# Designing a minibinder against ComGF

The target was the competence protein ComGF from Enterococcaceae, possibly a single domain of it.

Target sequence: MALSLTMGLLLFVTPFIKQVNGIWQVQKDASYLEIQIGKQQLEYEIKELTLVEVQPSQLIYKKIGADKEDKIIFDLYKDTLRKQPGFHPIIVGLKTANFIEHDRMIEMNLETEKGERYVYFLQK

Starting binder sequence: SSSSAAAAMSAAARRRLQIAAFNAKLDLEEEAEASGDRRLMRILYKLKPVLSDQREFDRVLDEILSQ

Structure prediction before any mutation:
């Protein structure tokens, strides 16, 4: 009964929005703003791309209409989640970056070198 | 309302709820784009930072359940 679960979750939307509007106070650790900016940059970068594959250590995209060999890859190199080809930093100061594919989103699990953990969902 | 319901939810249960809420937002975005409903689109834009961020989702969920 997927429709019943969807309808049940929609009943939370109105009170959820009300709480979001009323409690925009964000208590942040040192890295939060930098990580959130990086997440927003990643969302911007993939917005016009086609997802090819999610691997535990990499996100693999291509430009719309491009050949398979024209891949755009996001992965962790040293302390930096970067876009390639080339070296275009997205988030610096990471120890790990892992990806899990779900039906309609990608779960991005980040750990900073300071041990701070972040979990973000990216729209497919 | 009691905060004991919020304290009882496991991390796994919270993640399943967050995924379901994110999927519901995507369904609503498709409907809002098809109908040209600009008010709904504005609301959905405000939900994105919360639904896509585990810390923000958990904070908002805790506030809702504590009321």
């Amino acid at each position: 009964m997927a429709l019943s679960l969807t309808m049940g979750l929609l009943l939370f939307v109105t009170p959820f929005i009300k709480q979001v509007n009323g409690i925009w106070q964000v208590q942040k650790d040192a890295s939060y703003l930098e990580i959130q900016i990086g997440k927003q940059q990643l969302e911007y970068e993939i917005k016009e791309l086609t997802l090819v594959e999610v691997q535990p250590s990499q996100l693999i995209y291509k430009k719309i209409g491009a050949d398979k060999e024209d891949k755009i890859i996001f992965d962790l190199y040293k302390d930096t989640l970067r876009k390639q080809p080339g070296f275009h930093p997205i988030i610096v100061g990471l120890k790990t970056a892992n990806f899990i594919e779900h039906d309609r989103m990608i779960e991005m699990n980040l750990e900073t070198e300071k041990g701070e953990r972040y979990v973000y969902f990216l729209q497919k | 309302s009691s905060s004991s319901a919020a304290a009882a939810m496991s991390a796994a249960a919270r993640r399943r709820l967050q995924i379901a809420a994110f999927n519901a937002k995507l369904d609503l975005e498709e409907e809002a784009e098809a109908s040209g409903d600009r008010r709904l689109m504005r609301i959905l834009y405000k939900l994105k930072p919360v639904l896509s961020d585990q810390r923000e989702f958990d904070r908002v969920l805790d506030e809702i359940l504590s009321q």

All structures and binding effects here were computed, and only experiments could confirm them.

## Helix 2 and the start of helix 4

The first design changed binder Asn23 to Glu, and predicted binding was improved. In helix 2, the asparagine had only grazed target Arg104 and Met105. The glutamate lay near target Asp103, where like charges should repel, so the contacts did not explain the gain. Glu23 was carried forward.

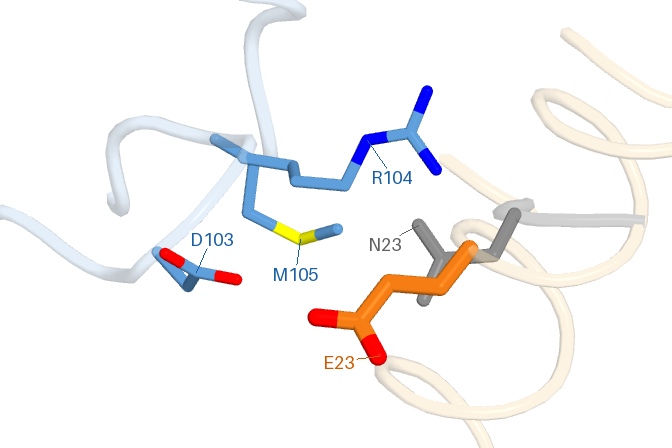
Binder Asn23 to Glu beside target Asp103, Arg104 and Met105, with the old side chain gray, the new one orange and target residues blue. Here and below, any dashes link polar atoms that lie close in one sampled model; the description keeps to bonds found in a majority of the models.

Changing binder Ile19 to Leu made predicted binding far weaker than in the best design so far. Both side chains rested against target His102, Met105 and Phe121. Leucine is as large as isoleucine but branches farther from the backbone, which suggested that this patch was sensitive to shape. Ile19 stayed.

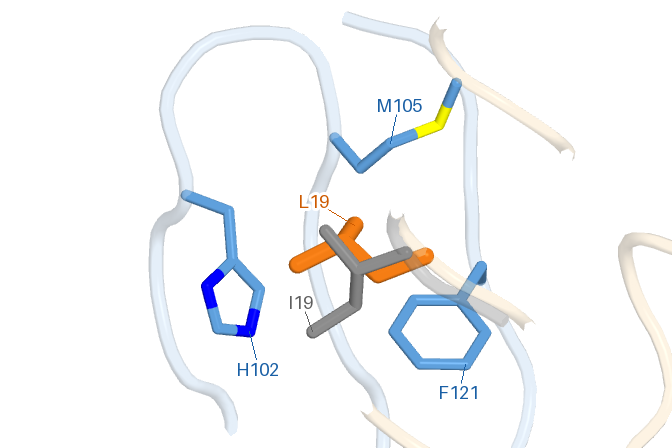
Binder Ile19 to Leu, with target His102, Met105 and Phe121.

With binder Ile19 changed to Arg, the design ranked far worse and was dropped. Arginine reached the same target residues, but the binder shifted its position. A long, charged side chain was probably a poor substitute for a compact hydrophobic one against methionine and phenylalanine.

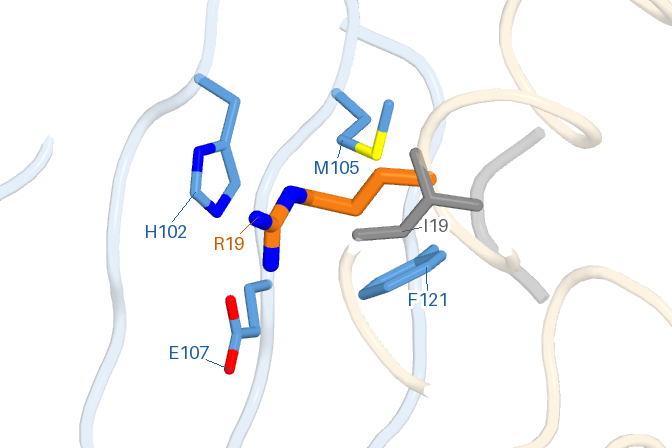
Binder Ile19 to Arg, with target His102, Met105, Glu107 and Phe121.

The next design combined binder Glu23 to Arg with Glu56 to Asp, and predicted affinity fell sharply. Glu23 had been near target Asp103, while Glu56, in helix 4, had hydrogen-bonded to target Tyr32. The altered binder could not be placed reliably, so there were no new contacts to interpret and neither change could be blamed alone. Both were discarded.

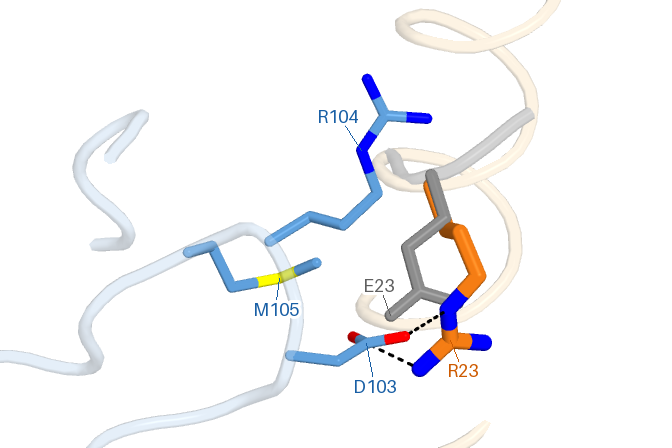
Binder Glu23 to Arg, with target Asp103, Arg104 and Met105.

A design changing binder Arg59 to Ala outperformed the best design so far in silico. In helix 4, the arginine had touched target Ile23, whereas the alanine met target Val26 in a shifted arrangement. Binder Arg55 gained a salt bridge to target Asp29 and a hydrogen bond to the backbone of target Arg117. Trimming the side chain may have let the helix settle more favorably. Ala59 was kept alongside Glu23.

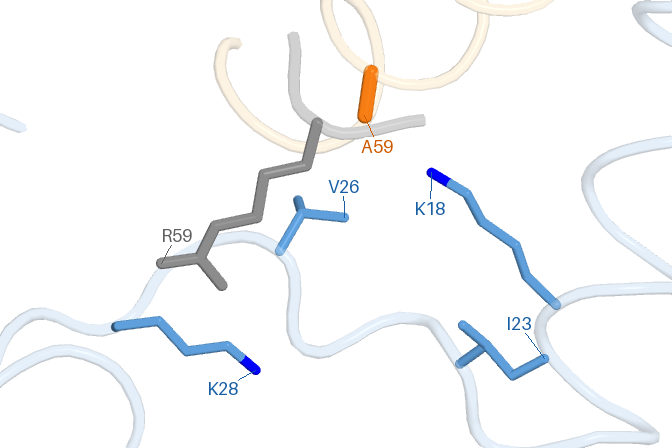
Binder Arg59 to Ala, with target Lys18, Ile23, Val26 and Lys28.

On this background, changing binder Ile19 to Arg greatly reduced predicted binding. The arginine retained the contacts with target His102, Met105 and Phe121 and, as the binder moved, added a salt bridge to target Glu107. Binder Arg15, however, lost touch with target Phe121. The new charge pair apparently could not replace the fit of isoleucine, which was retained.

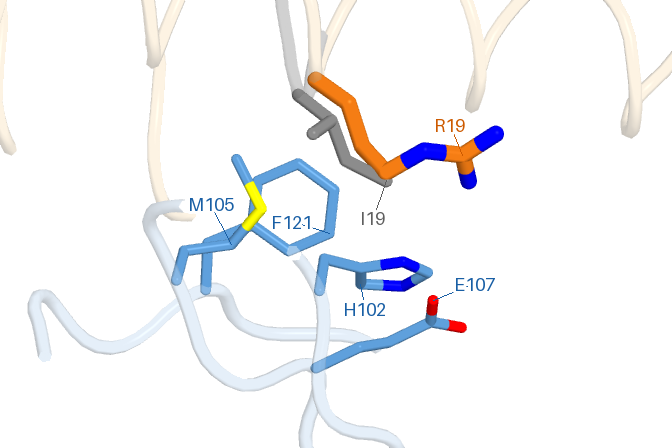
Binder Ile19 to Arg on the Ala59 background, with target His102, Met105, Glu107 and Phe121.

## The loop and the surrounding helices

Predicted affinity fell steeply when binder Asp53 was changed to Met. From the loop between helices 3 and 4, the aspartate had hydrogen-bonded to target Tyr32 and leaned against Tyr120. Methionine touched target Gln36 and Tyr120 but lost the hydrogen bond, and the binder shifted. That bond may have helped position the loop, and Asp53 remained.

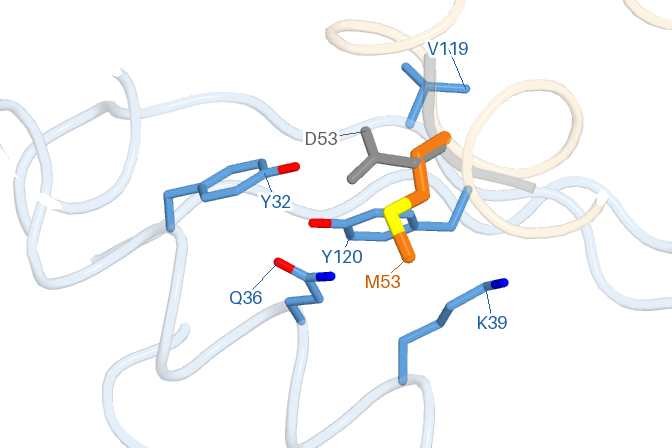
Binder Asp53 to Met, with target Tyr32, Gln36 and Tyr120.

Binder Ala21 to Leu and Glu56 to Arg were made together, and predicted affinity rose. Ala21 had no consistent partner, whereas leucine reached target Leu9 and Phe12, a hydrophobic helical surface suited to it. Arg56 preserved the hydrogen bond to target Tyr32 and also touched target Gln19. As the binder repositioned, its Glu23, Leu28 and Leu47 met target Met105, Thr6 and Leu9, respectively. Added hydrophobic burial was a plausible cause, but neither change was tested alone. Both were carried forward.

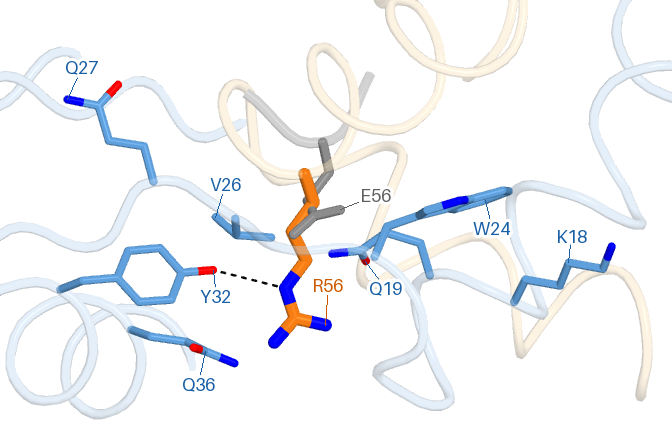
Binder Glu56 to Arg, with target residues including Gln19, Tyr32 and Gln36.

Changing binder Ile43 to Gln left predicted binding essentially unchanged. In helix 3, isoleucine had rested on target Val13, while glutamine only brushed target Leu11 and Thr14. The binder moved, giving up some contact with target Phe12 and Phe16 and gaining some with target Ile17, Val20 and Trp24. These exchanges may have balanced out, and the change was not adopted.

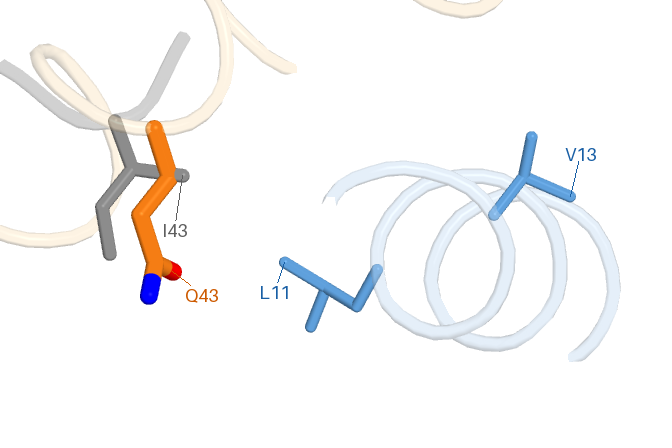
Binder Ile43 to Gln, with target Leu11 and Val13.

Pairing binder Ile19 to Arg with Arg56 to Met gave a design that underperformed in silico. Arg19 had the same target neighbors as isoleucine, while Met56 traded target Gln19 and the Tyr32 hydrogen bond for contact with target Val20. The loss agreed with the earlier arginine results at binder position 19, although the two effects could not be separated. Neither change was kept.

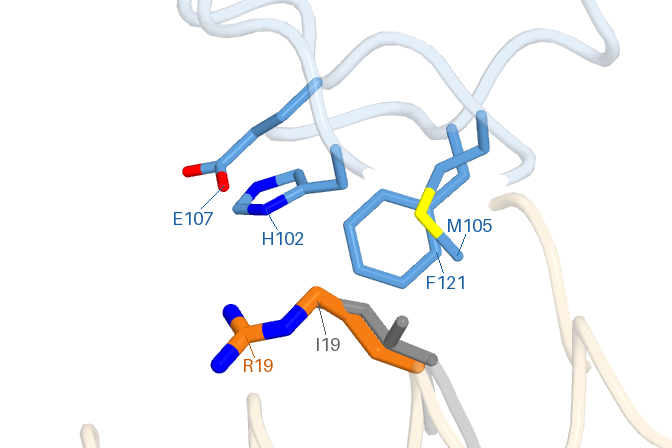
Binder Ile19 to Arg in the paired design, with target His102, Met105, Glu107 and Phe121.

After binder Arg56 was changed to Gln, the design ranked about level with the best design so far. Glutamine lost the contact with target Gln19 but still hydrogen-bonded to target Tyr32, as glutamate and arginine had done. A positive charge therefore seemed unnecessary here, though Arg56 was retained.

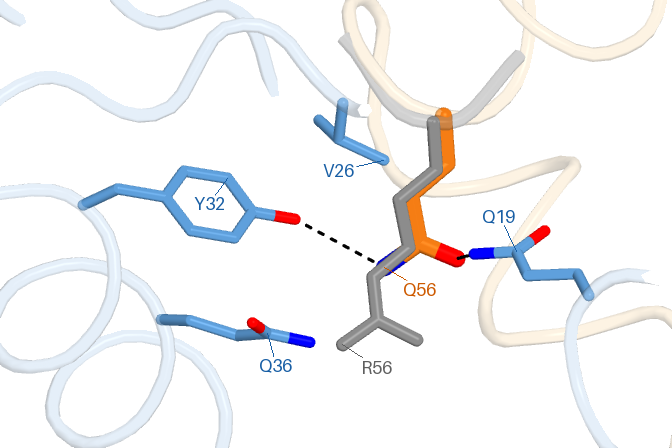
Binder Arg56 to Gln, with target Gln19, Val26, Tyr32 and Gln36.

Predicted affinity held about steady when binder Ser52 was changed to Gln. At the end of helix 3, serine had hydrogen-bonded to target Lys39, and its backbone had paired with that of target Phe121. Glutamine kept these interactions and added hydrogen bonds to target Glu43 and the Phe121 backbone. The cost of ordering and desolvating a longer side chain may have offset them. Ser52 stayed.

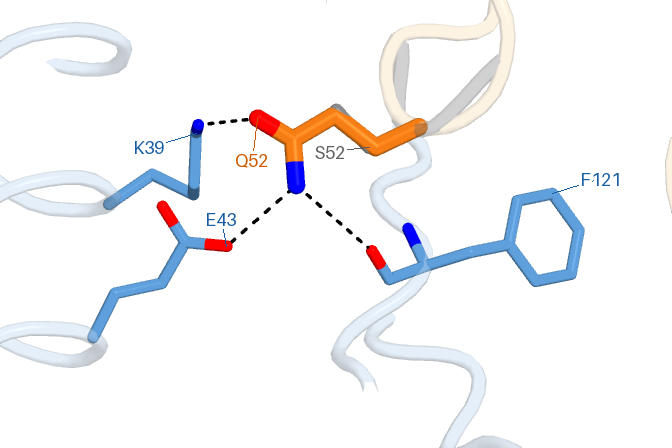
Binder Ser52 to Gln, with target Lys39, Glu43 and Phe121.

## The target's first helix and the strand around Phe121

Changing binder Glu63 to Lys weakened predicted binding. In helix 4, glutamate had lain against target Trp24, whereas lysine met target Gln19. Binder Arg56 and Val60 also lost their respective contacts with target Gln19 and Pro15. The lysine may have disturbed the local packing, and it was not kept.

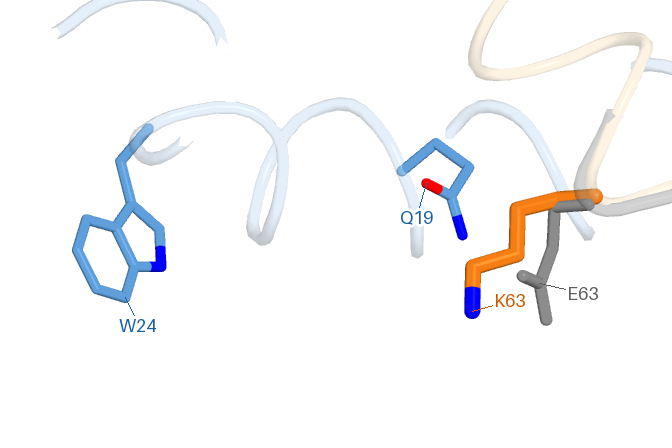
Binder Glu63 to Lys, with target Gln19 and Trp24.

A design carrying binder Leu21 to Trp and Asp53 to Tyr ranked far worse and was set aside. Tryptophan kept leucine's target partners, Leu9 and Phe12, and added Phe16. Tyrosine lay among target Tyr32, Tyr118 and Tyr120 but lacked the aspartate's hydrogen bond to Tyr32. This echoed the methionine result at position 53, although either bulky replacement could have caused the loss.

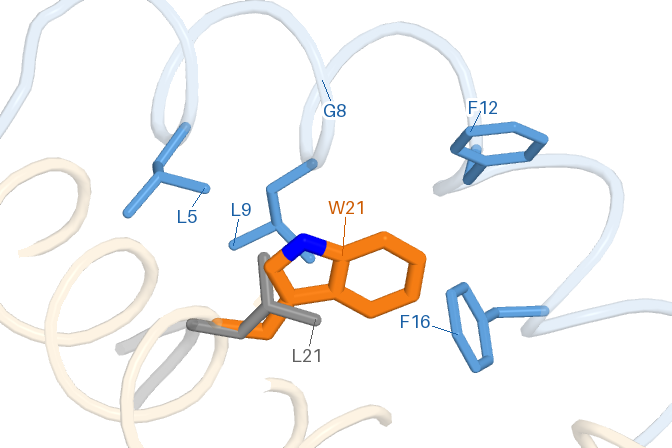
Binder Leu21 to Trp, with target Leu5, Gly8, Leu9, Phe12 and Phe16.

Binder Arg15 to Glu together with Phe22 to Glu greatly reduced predicted binding. Both original helix 2 residues had touched target Phe121, and Phe22 had also met target Met105. No dependable bound arrangement emerged for this design. Placing negative charges against a hydrophobic patch was probably costly, but the share of each change was unknown, and both were dropped.

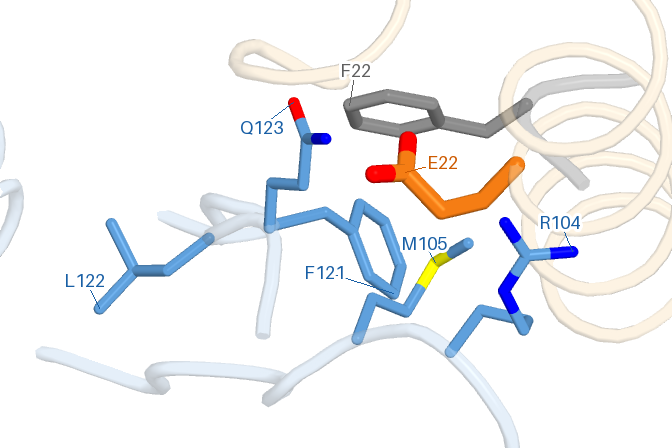
Binder Phe22 to Glu, overlaid on the earlier design's pose, with target Arg104, Met105, Phe121 and Gln123.

When binder Ser52 was changed to Leu, predicted binding became far weaker. Leucine kept the backbone pairing with target Phe121 and pressed against that residue, but could not hydrogen-bond to target Lys39. Binder Phe22, Glu23 and Leu26 also lost contact with target Phe121, Met105 and Gln123, respectively. Both the missing polar bond and the disturbance of helix 2 may have mattered. Serine was retained.

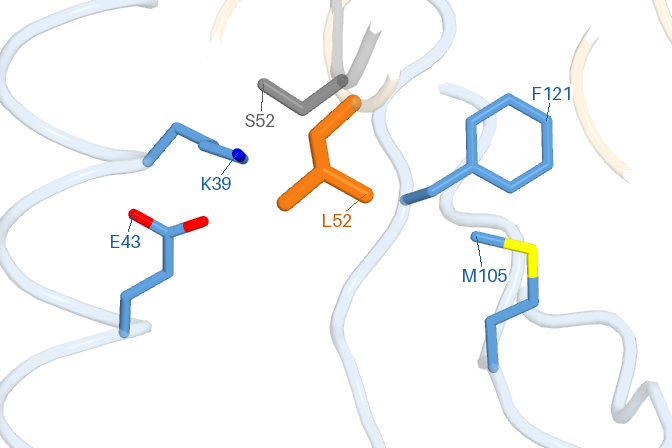
Binder Ser52 to Leu, with target Lys39, Glu43, Met105 and Phe121.

The design changing binder Ser52 to Ile underperformed heavily in silico and was discarded. Again the backbone bond to target Phe121 survived while the bond to target Lys39 disappeared. Since serine and glutamine both made that bond and ranked alike, the position appeared to need a polar side chain.

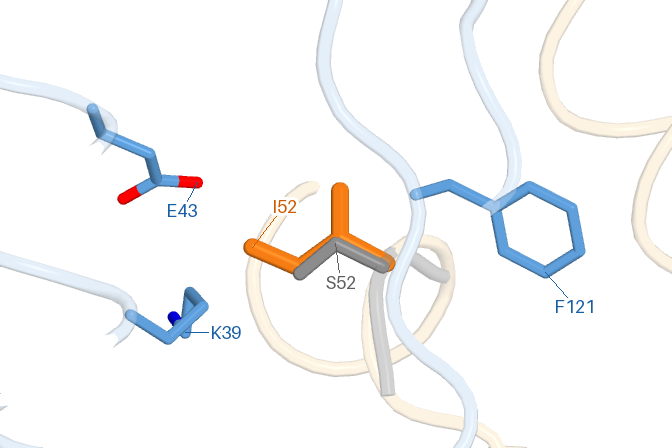
Binder Ser52 to Ile, with target Lys39, Glu43 and Phe121.

Changing binder Ile64 to Val left predicted binding about the same. Near the end of helix 4, both side chains touched target Phe12 and Pro15, suggesting that the smaller hydrophobic residue covered this surface adequately. Ile64 was kept.

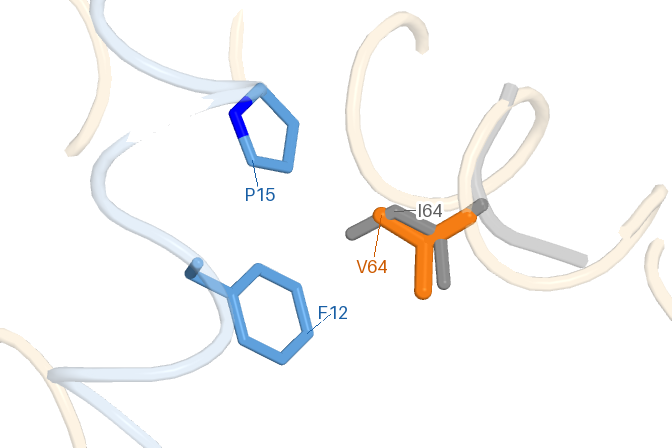
Binder Ile64 to Val, with target Phe12 and Pro15.

## The whole interface

The best design overall carried Asn23 to Glu, Arg59 to Ala, Ala21 to Leu and Glu56 to Arg. It ranked far better than the starting design, and its interface was predicted with confidence.

Final binder sequence: SSSSAAAAMSAAARRRLQIALFEAKLDLEEEAEASGDRRLMRILYKLKPVLSDQRRFDAVLDEILSQ

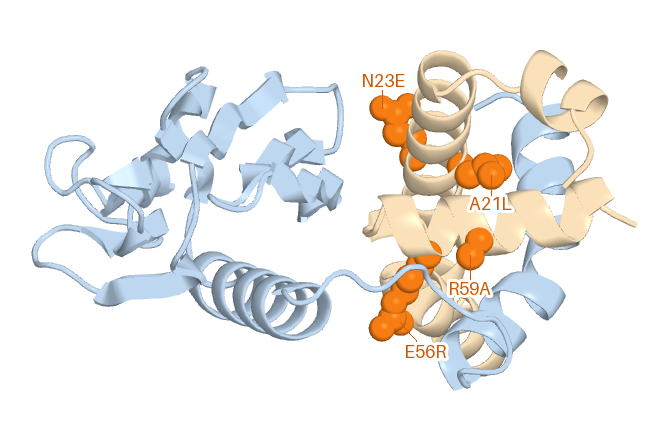
The final complex, with the target pale blue, the binder pale orange and side chains that differ from the start as orange spheres.

The predictions favored a binder that covered two hydrophobic surfaces of ComGF. Binder Ile19 and Phe22 met target Met105 and Phe121, with isoleucine strongly preferred over leucine or arginine at position 19. Binder Leu21, Leu47, Val50, Val60 and Ile64 lined the target helix bearing Leu9, Phe12 and Phe16. This second surface tolerated glutamine at binder position 43 and valine at 64.

Around the binder's loop, the predictions favored hydrogen-bonding side chains: serine or glutamine at 52 for target Lys39, and aspartate at 53 and arginine or glutamine at 56 for target Tyr32. The backbones of binder Ser52 and Gln54 paired with the target strand at Phe121 and Val119, while binder Arg55 reached target Asp29. Elsewhere on the binder, alanine was preferred to arginine at 59, and glutamate ranked best of the residues tried at 23 and 63.

The predictions argued against hydrophobic replacements at binder positions 52 and 53, lysine at 63, and glutamates at 15 and 22 together. Added contacts alone were an unreliable guide, since several designs gained a salt bridge, a hydrogen bond or aromatic packing without any rise in predicted affinity.